The target, a phasin domain-containing protein from Fusarium (possibly a single domain of it): MASSNKSNRAASTARDFNNTLSSIPAFEAMRFTANYARIAQAELQNCVYQELMVAVKEAANLLPDTFDEWPAEAEEINTRMEEKLKDFDKLAGGFKKFVENARVAAKSQR

The starting binder, a nanobody: QVQLQESGGGLVQAGGSLRLSCTTSGLTISNYRLSWFRQAPGEEREFVGAISPSGGSTDYADSVKGRFTISRDNAKNTFYLQMNSLKTEDTAVYYCAALGAFLGGEVVFEVYWGQGTQVTVSS

This is the structural model for those sequences.
């Protein structure tokens, strides 16, 4: 069996991905997204805050609803942004969670 | 220029009701998930509830389920928080917020806040 790729196979091998954006409760996504953005706007220089908002949109559009790992292109965005966030203890390490929650918060079907 | 403005706050006795409004300009709210938050003195801002762009789906914090109802009037670019059976612990500044939208198969991520309206529930 291929080690980690999975999606729509035969019943025994059609694997649940480890991560499903639909499993994030909507109220938690709203709470996290709004509070992270508020803190970022208060603490980051405006140009970095604007870069963060663009980056979160770009990364959110790259994520499938279900995944084992972030896609490589989105992972590169995460690496770039975390370098700029690393000195802000309330923000550092939180970019992936911000992207995932922001996507859940924005999705119109919900 | 996007603006959100809350109204309808005030002083109310425990057990009473209030209806808050959030009037928006510069947004087409039919495209946005809209939410209410609140912040009591010395506390972090807390999620109260949200309503989907269509109005067909709502979600609420456990502390307000069954007592609070969110609704929207897209034609008026306005959404509401009906608060019933109010308790003293509901005392807070209430903020409306609009978060990103999903337009044309793409996430449009923005976060907009109102300025807040005070709700005070006396025993």
């Amino acid at each position: 069996m291929a080690s980690s790729n999975k999606s729509n196979r035969a019943a025994s091998t059609a694997r649940d991905f480890n991560n499903t954006l639909s499993s994030i409760p909507a109220f938690e996504a709203m709470r996290f997204t709004a509070n992270y953005a508020r803190i970022a706007q208060a603490e980051l220089q405006n140009c970095v805050y604007q870069e963060l908002m663009v980056a979160v949109k770009e990364a959110a559009n790259l994520l499938p609803d279900t995944f084992d790992e972030w896609p490589a292109e989105a992972e590169e965005i995460n690496t770039r942004m975390e370098e700029k966030l690393k000195d802000f203890d309330k923000l550092a390490g939180g970019f992936k969670k911000f992207v995932e929650n922001a996507r859940v918060a924005a999705k119109s079907q919900r | 220029q996007v603006q959100l403005q809350e109204s309808g706050g005030g002083l109310v006795q425990a057990g009473g009701s209030l209806r808050l409004s959030c009037t928006t300009s510069g947004l087409t709210i039919s495209n946005y998930r809209l939410s209410w938050f609140r912040q009591a003195p010395g506390e972090e801002r807390e999620f109260v509830g949200a309503i989907s762009p269509s109005g067909g789906s709502t979600d609420y914090a456990d502390s307000v389920k069954g007592r609070f109802t969110i609704s929207r009037d897209n034609a008026k670019n306005t959404f509401y928080l009906q608060m019933n059976s109010l308790k003293t612990e509901d005392t807070a500044v209430y903020y409306c917020a609009a978060l990103g939208a999903f337009l044309g198969g793409e996430v449009v991520f923005e976060v907009y806040w109102g300025q807040g309206t005070q709700v005070t529930v006396s025993s």

The site lay mainly on target helices. The binder's framework, CDR1 and CDR2 met the stretch from target Phe27 to Arg38, while CDR3 also reached the regions around target Met53 and Ala106. Every structure and binding outcome here came from computation rather than measurement. Residues are numbered sequentially along each chain, and "the baseline" means the best design so far.

## Candidate 1: Arg33Ala

In the Arg33Ala variant, the predicted interaction with the target was roughly preserved. In CDR1, arginine had touched target Met30 and hydrogen-bonded to the backbone of target Ala105, whereas alanine kept only Met30. The pose shifted, and new contacts from binder Pro53 and Ala101 may have offset losses at binder Phe102 and Val107. The baseline stayed.

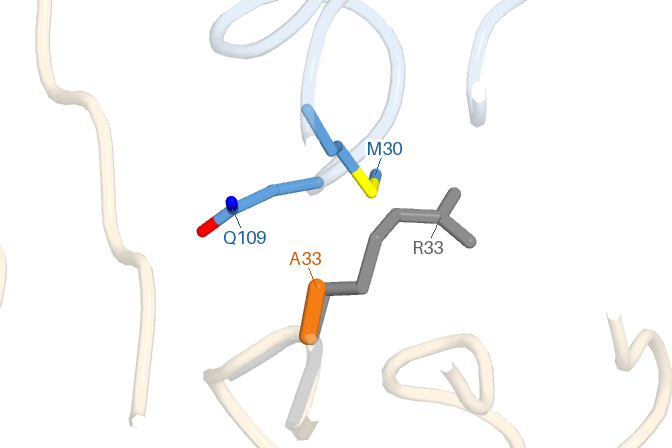
Arg33Ala near target Met30 and Gln109, with the old binder laid onto the new pose, the old side chain gray, the new one orange and target residues blue. Throughout, dashed lines are the polar contacts of just the one model drawn; the text goes by what most predictions agree on, which may be fewer bonds.

## Candidate 2: Phe102Tyr

The Phe102Tyr variant was predicted to bind the target worse. This CDR3 phenylalanine had rested against target Lys107 and shared a backbone hydrogen bond with target Ala106. Tyrosine adds only a hydroxyl, but the complex could not be modelled reliably, leaving the cause unclear.

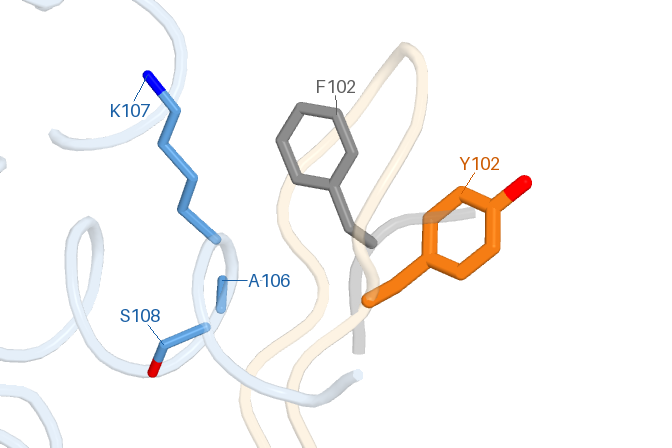
Phe102Tyr beside target Ala106, Lys107 and Ser108.

## Candidate 3: Val111Ser

There was reason to expect that Val111Ser made binding weaker. Valine in CDR3 had lain against target Ala37, and serine yielded no dependable pose. Losing a small hydrophobic contact was a plausible cause.

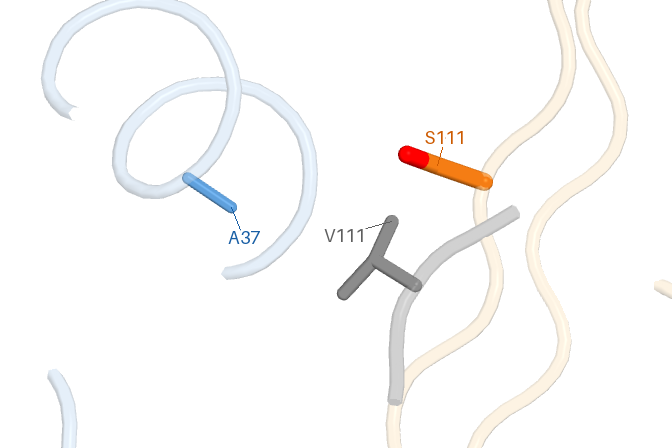
Val111Ser beside target Ala37.

## Candidate 4: Arg33Phe

In predicted binding, the Arg33Phe variant was improved. The ring gave up arginine's hydrogen bond but kept target Met30 and lay against target Phe27, Ala105, Ser108 and Gln109. Binder Ser35 and Ala101 also gained contacts. A broad, uncharged side chain apparently suited this partly hydrophobic patch, and the candidate became the baseline.

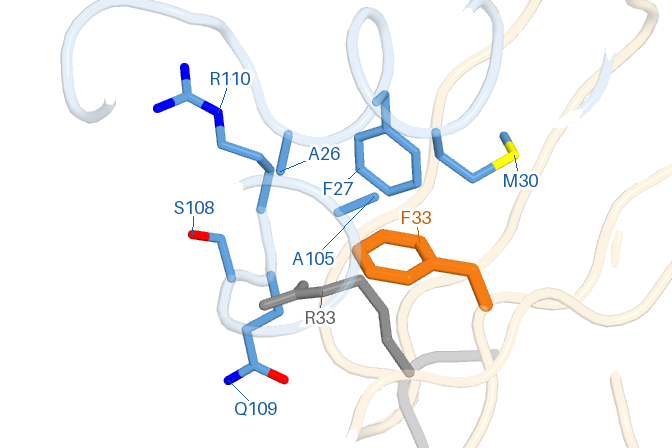
Arg33Phe among target Phe27, Met30, Ala105, Ser108 and Gln109.

## Candidate 5: Pro53Leu

When assessed, the Pro53Leu variant was predicted to bind less strongly than the baseline. Both residues touched target Gln109 from CDR2, although binder Val107 lost target Ala60. The local contact explained little, but proline's rigidity may have helped shape the loop.

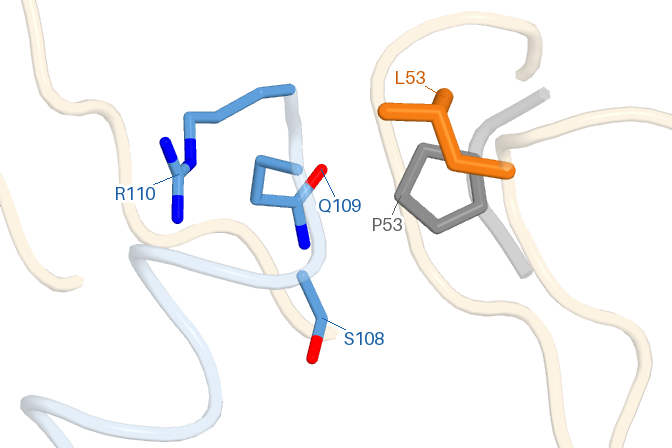
Pro53Leu near target Ser108, Gln109 and Arg110.

## Candidate 6: Gly100Asn

With Gly100Asn, the binder's modelled hold on the target tightened greatly. Glycine in CDR3 had made no consistent contact, whereas asparagine hydrogen-bonded to target Gln109. Binder Leu99 and Val111 gained target Ala34, while binder Phe33 lost target Ala105 and Ser108. An amide makes a good partner for glutamine, and replacing flexible glycine may also have steadied the loop. The replacement was carried forward.

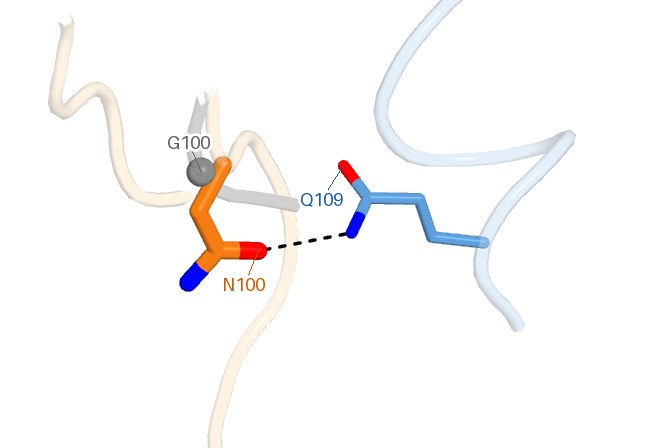
Gly100Asn beside target Gln109.

## Candidate 7: Val111Thr

In the Val111Thr variant, the computed interaction was greatly weakened. Valine had now been resting on target Ala34, but threonine only grazed target Ala34, Ala37 and Tyr49. Since threonine is close to valine in size, this and the serine result suggested that a hydroxyl was unwelcome here.

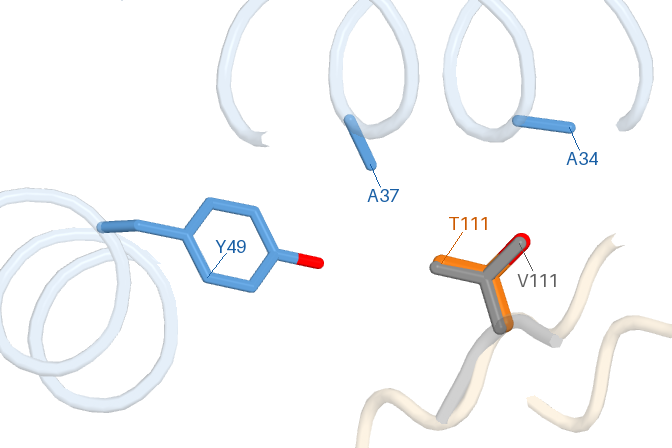
Val111Thr near target Ala34, Ala37 and Tyr49.

## Candidate 8: Phe102Asn

The Phe102Asn variant was predicted to bind the target far worse. Asparagine kept the ring's contacts with target Ala106, Gln109 and Arg110, and even added a hydrogen bond to the Ala106 backbone. The contacts therefore did not explain the drop, though lost hydrophobic surface might.

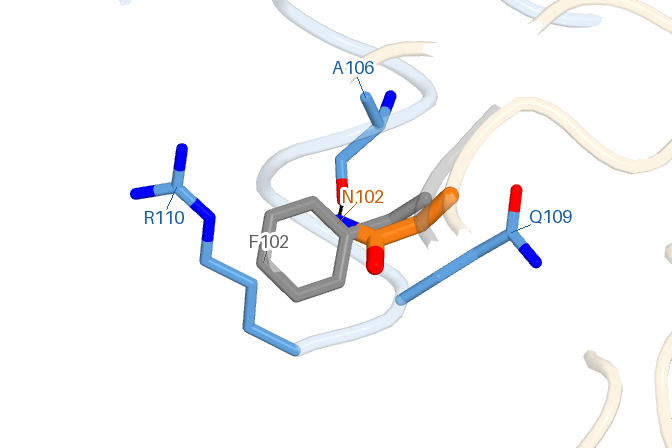
Phe102Asn beside target Ala106, Gln109 and Arg110.

## Candidate 9: Ala101Phe

There was reason to expect that Ala101Phe made binding stronger. This CDR3 alanine had touched target Ala105 and Ala106, with its backbone hydrogen-bonded to target Gln109. Phenylalanine retained these and reached target Met30, Thr33 and Ala102, probably filling space between helices. Binder Phe37 gained a contact, while binder Leu99, Val107 and Phe109 gave some up. The candidate became the baseline.

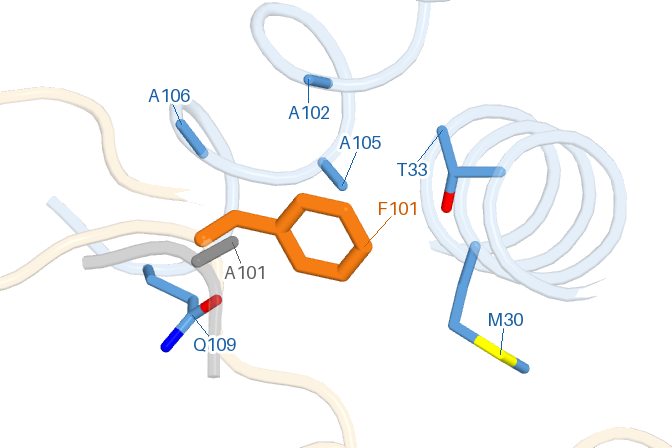
Ala101Phe among target Met30, Thr33, Ala102, Ala105, Ala106 and Gln109.

## Candidate 10: Phe102Leu

In predicted binding, the Phe102Leu variant was essentially unchanged. Leucine kept target Gln109 and Arg110 but lost Ala106, and binder Asn31 lost its backbone hydrogen bond to target Gln109. Set beside tyrosine and asparagine, this suggested that a fully nonpolar side chain mattered more than a ring. The baseline kept phenylalanine.

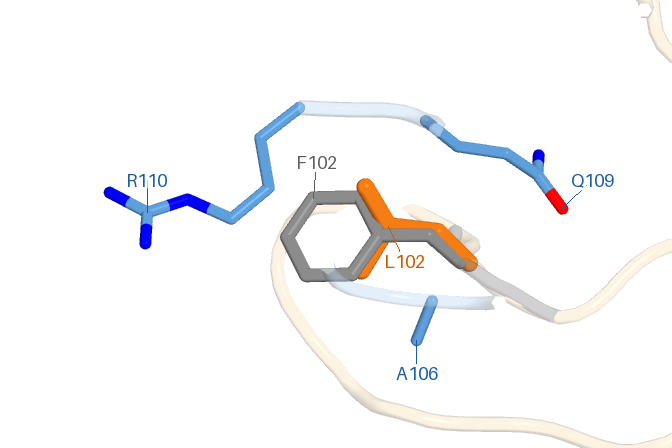
Phe102Leu beside target Ala106, Gln109 and Arg110.

## Candidate 11: Asp59Ser

When assessed, the Asp59Ser variant was predicted to bind about as strongly as the baseline. Both residues touched target Phe27 from CDR2, and binder Phe47 gained target Met30. The negative charge seemed dispensable, but the replacement was not kept.

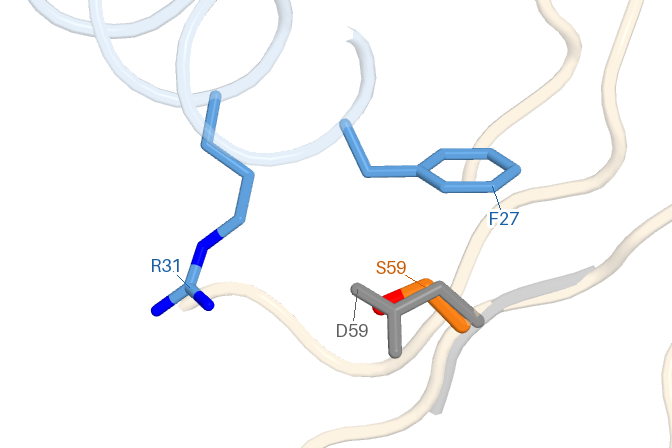
Asp59Ser near target Phe27 and Arg31.

## Candidate 12: Phe109Leu

With Phe109Leu, the binder's modelled hold was about the same. In CDR3, leucine retained the target's hydrophobic Met53, Val56 and Phe98 but lost Thr33 and Ala37. Binder Leu99 and Val111 picked up those residues, perhaps compensating for the smaller side chain. The baseline stayed.

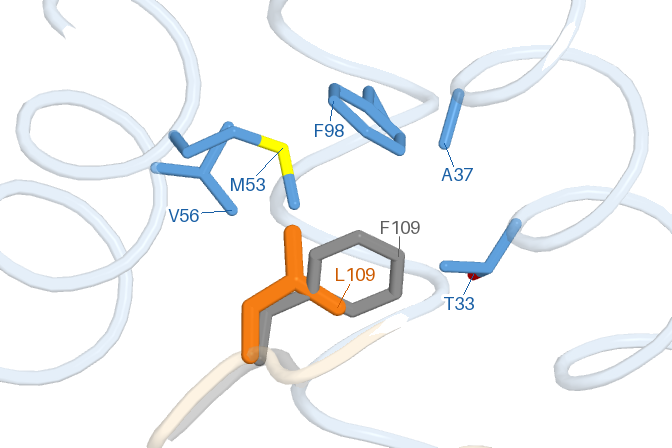
Phe109Leu among target Thr33, Ala37, Met53, Val56 and Phe98.

## Candidate 13: Phe101Leu

In the Phe101Leu variant, the predicted interaction was sharply weakened. Leucine kept target Thr33, Ala105, Ala106 and the backbone bond to Gln109, but lost target Met30 and Ala102. Here, hydrophobicity alone apparently could not replace the ring's reach.

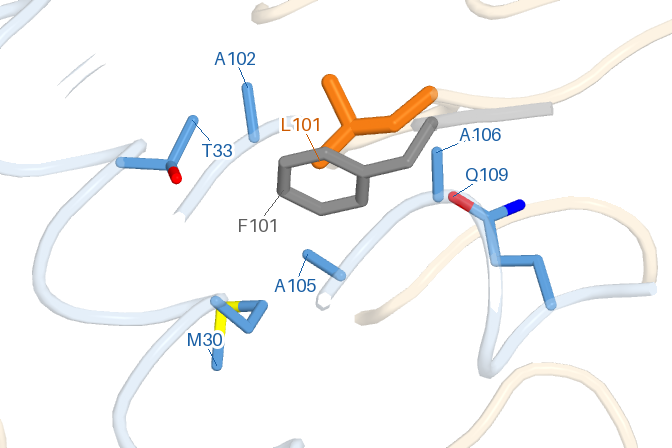
Phe101Leu among target Met30, Thr33, Ala102, Ala105 and Ala106.

## Candidate 14: Phe101Ile

The Phe101Ile variant was predicted to bind the target far worse. Isoleucine kept target Ala102, Ala106 and the bond to Gln109, but lost Met30, Thr33 and Ala105. Binder Val107 also lost target Ala106. Alanine, leucine and isoleucine all trailed phenylalanine, suggesting a space suited to a flat ring.

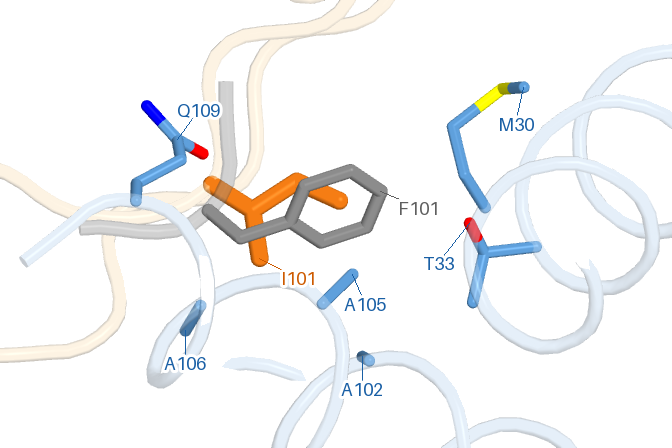
Phe101Ile among target Met30, Thr33, Ala102, Ala105 and Ala106.

## Candidate 15: Phe33Asp

There was reason to expect that Phe33Asp made binding much weaker. Aspartate kept target Met30 but lost Ala26 and Phe27. It hydrogen-bonded to target Gln109, as did the backbone of binder Phe102, while binder Asn31 and Asn100 lost their bonds to that residue. Both reduced hydrophobic contact and the rearranged bonds may have been costly.

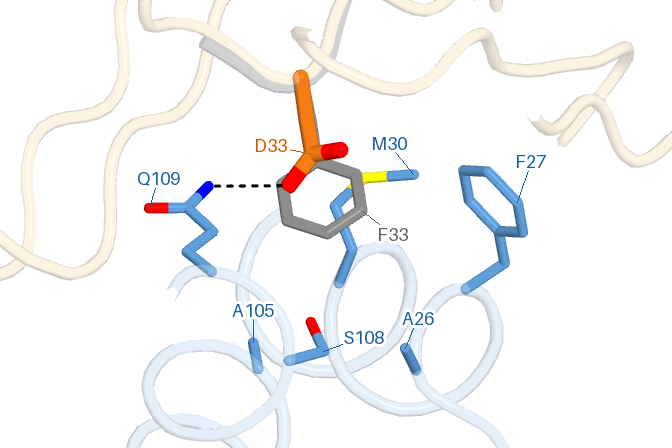
Phe33Asp among target Ala26, Phe27, Met30 and Gln109.

## Candidate 16: Asp59Arg

In predicted binding, the Asp59Arg variant was about unchanged. Arginine kept the contact with target Phe27 and added a salt bridge to target Glu28. Such pairs often barely repay the cost of shedding water, which may have applied here. Aspartate stayed in the baseline.

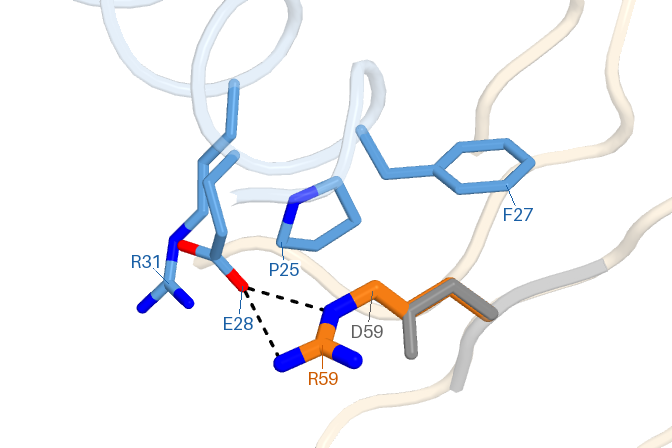
Asp59Arg near target Pro25, Phe27, Glu28 and Arg31.

## Candidate 17: Leu99Trp

When assessed, the Leu99Trp variant was predicted to bind far less strongly than the baseline. In CDR3, tryptophan kept target Met30 and Ala34 and added Thr33. Among other shifts, binder Ser35 lost target Met30, and binder Glu44 switched its salt bridge from target Lys90 to Arg38. The contacts gave no clear cause, though the bulky ring may have crowded its neighbours.

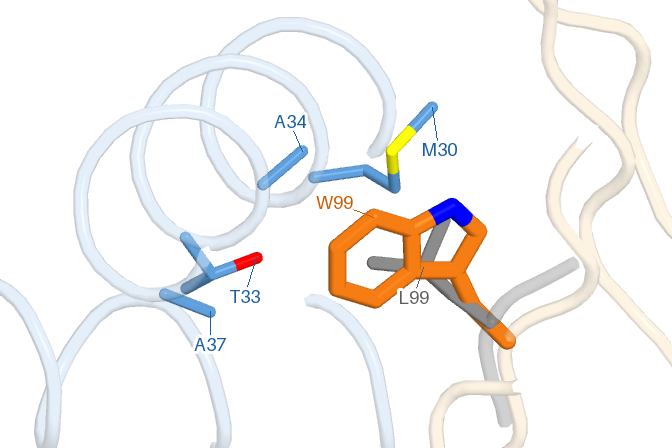
Leu99Trp among target Met30, Thr33, Ala34 and Ala37.

## The resulting design

The best design combined Arg33Phe, Gly100Asn and Ala101Phe: QVQLQESGGGLVQAGGSLRLSCTTSGLTISNYFLSWFRQAPGEEREFVGAISPSGGSTDYADSVKGRFTISRDNAKNTFYLQMNSLKTEDTAVYYCAALNFFLGGEVVFEVYWGQGTQVTVSS

Its interface was modelled with confidence, and it was predicted to bind far better than the starting nanobody.

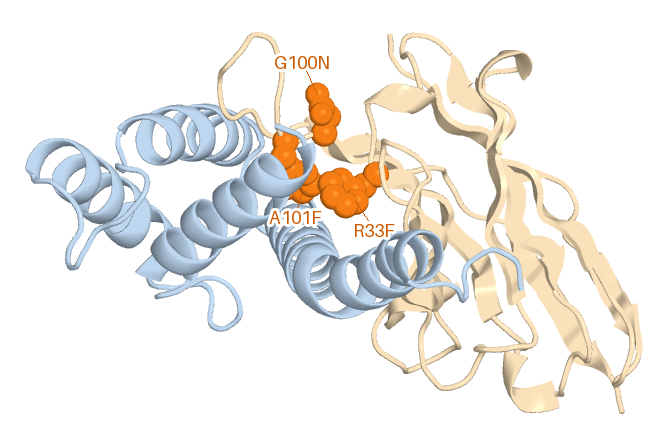
The whole final complex, with the target pale blue, the binder pale orange and the side chains that differ from the start as orange spheres.

## What the target wanted

The predictions favored phenylalanine at binder positions 33 and 101, both against target Met30, and asparagine at binder position 100 to hydrogen-bond with target Gln109. Around these, they favored keeping binder Pro53, Leu99 and Val111. Either phenylalanine or leucine served at binder positions 102 and 109, while position 59 tolerated acidic, neutral and basic side chains.

On the binder, they disfavored polar groups at 102 and 111, aspartate at 33, leucine at 53, tryptophan at 99 and branched aliphatic side chains at 101. An added hydrogen bond or salt bridge did not reliably help. Overall, the predictions favored well-fitted hydrophobic side chains against the target's helices, with the hydrogen bonds to its Gln109 left intact.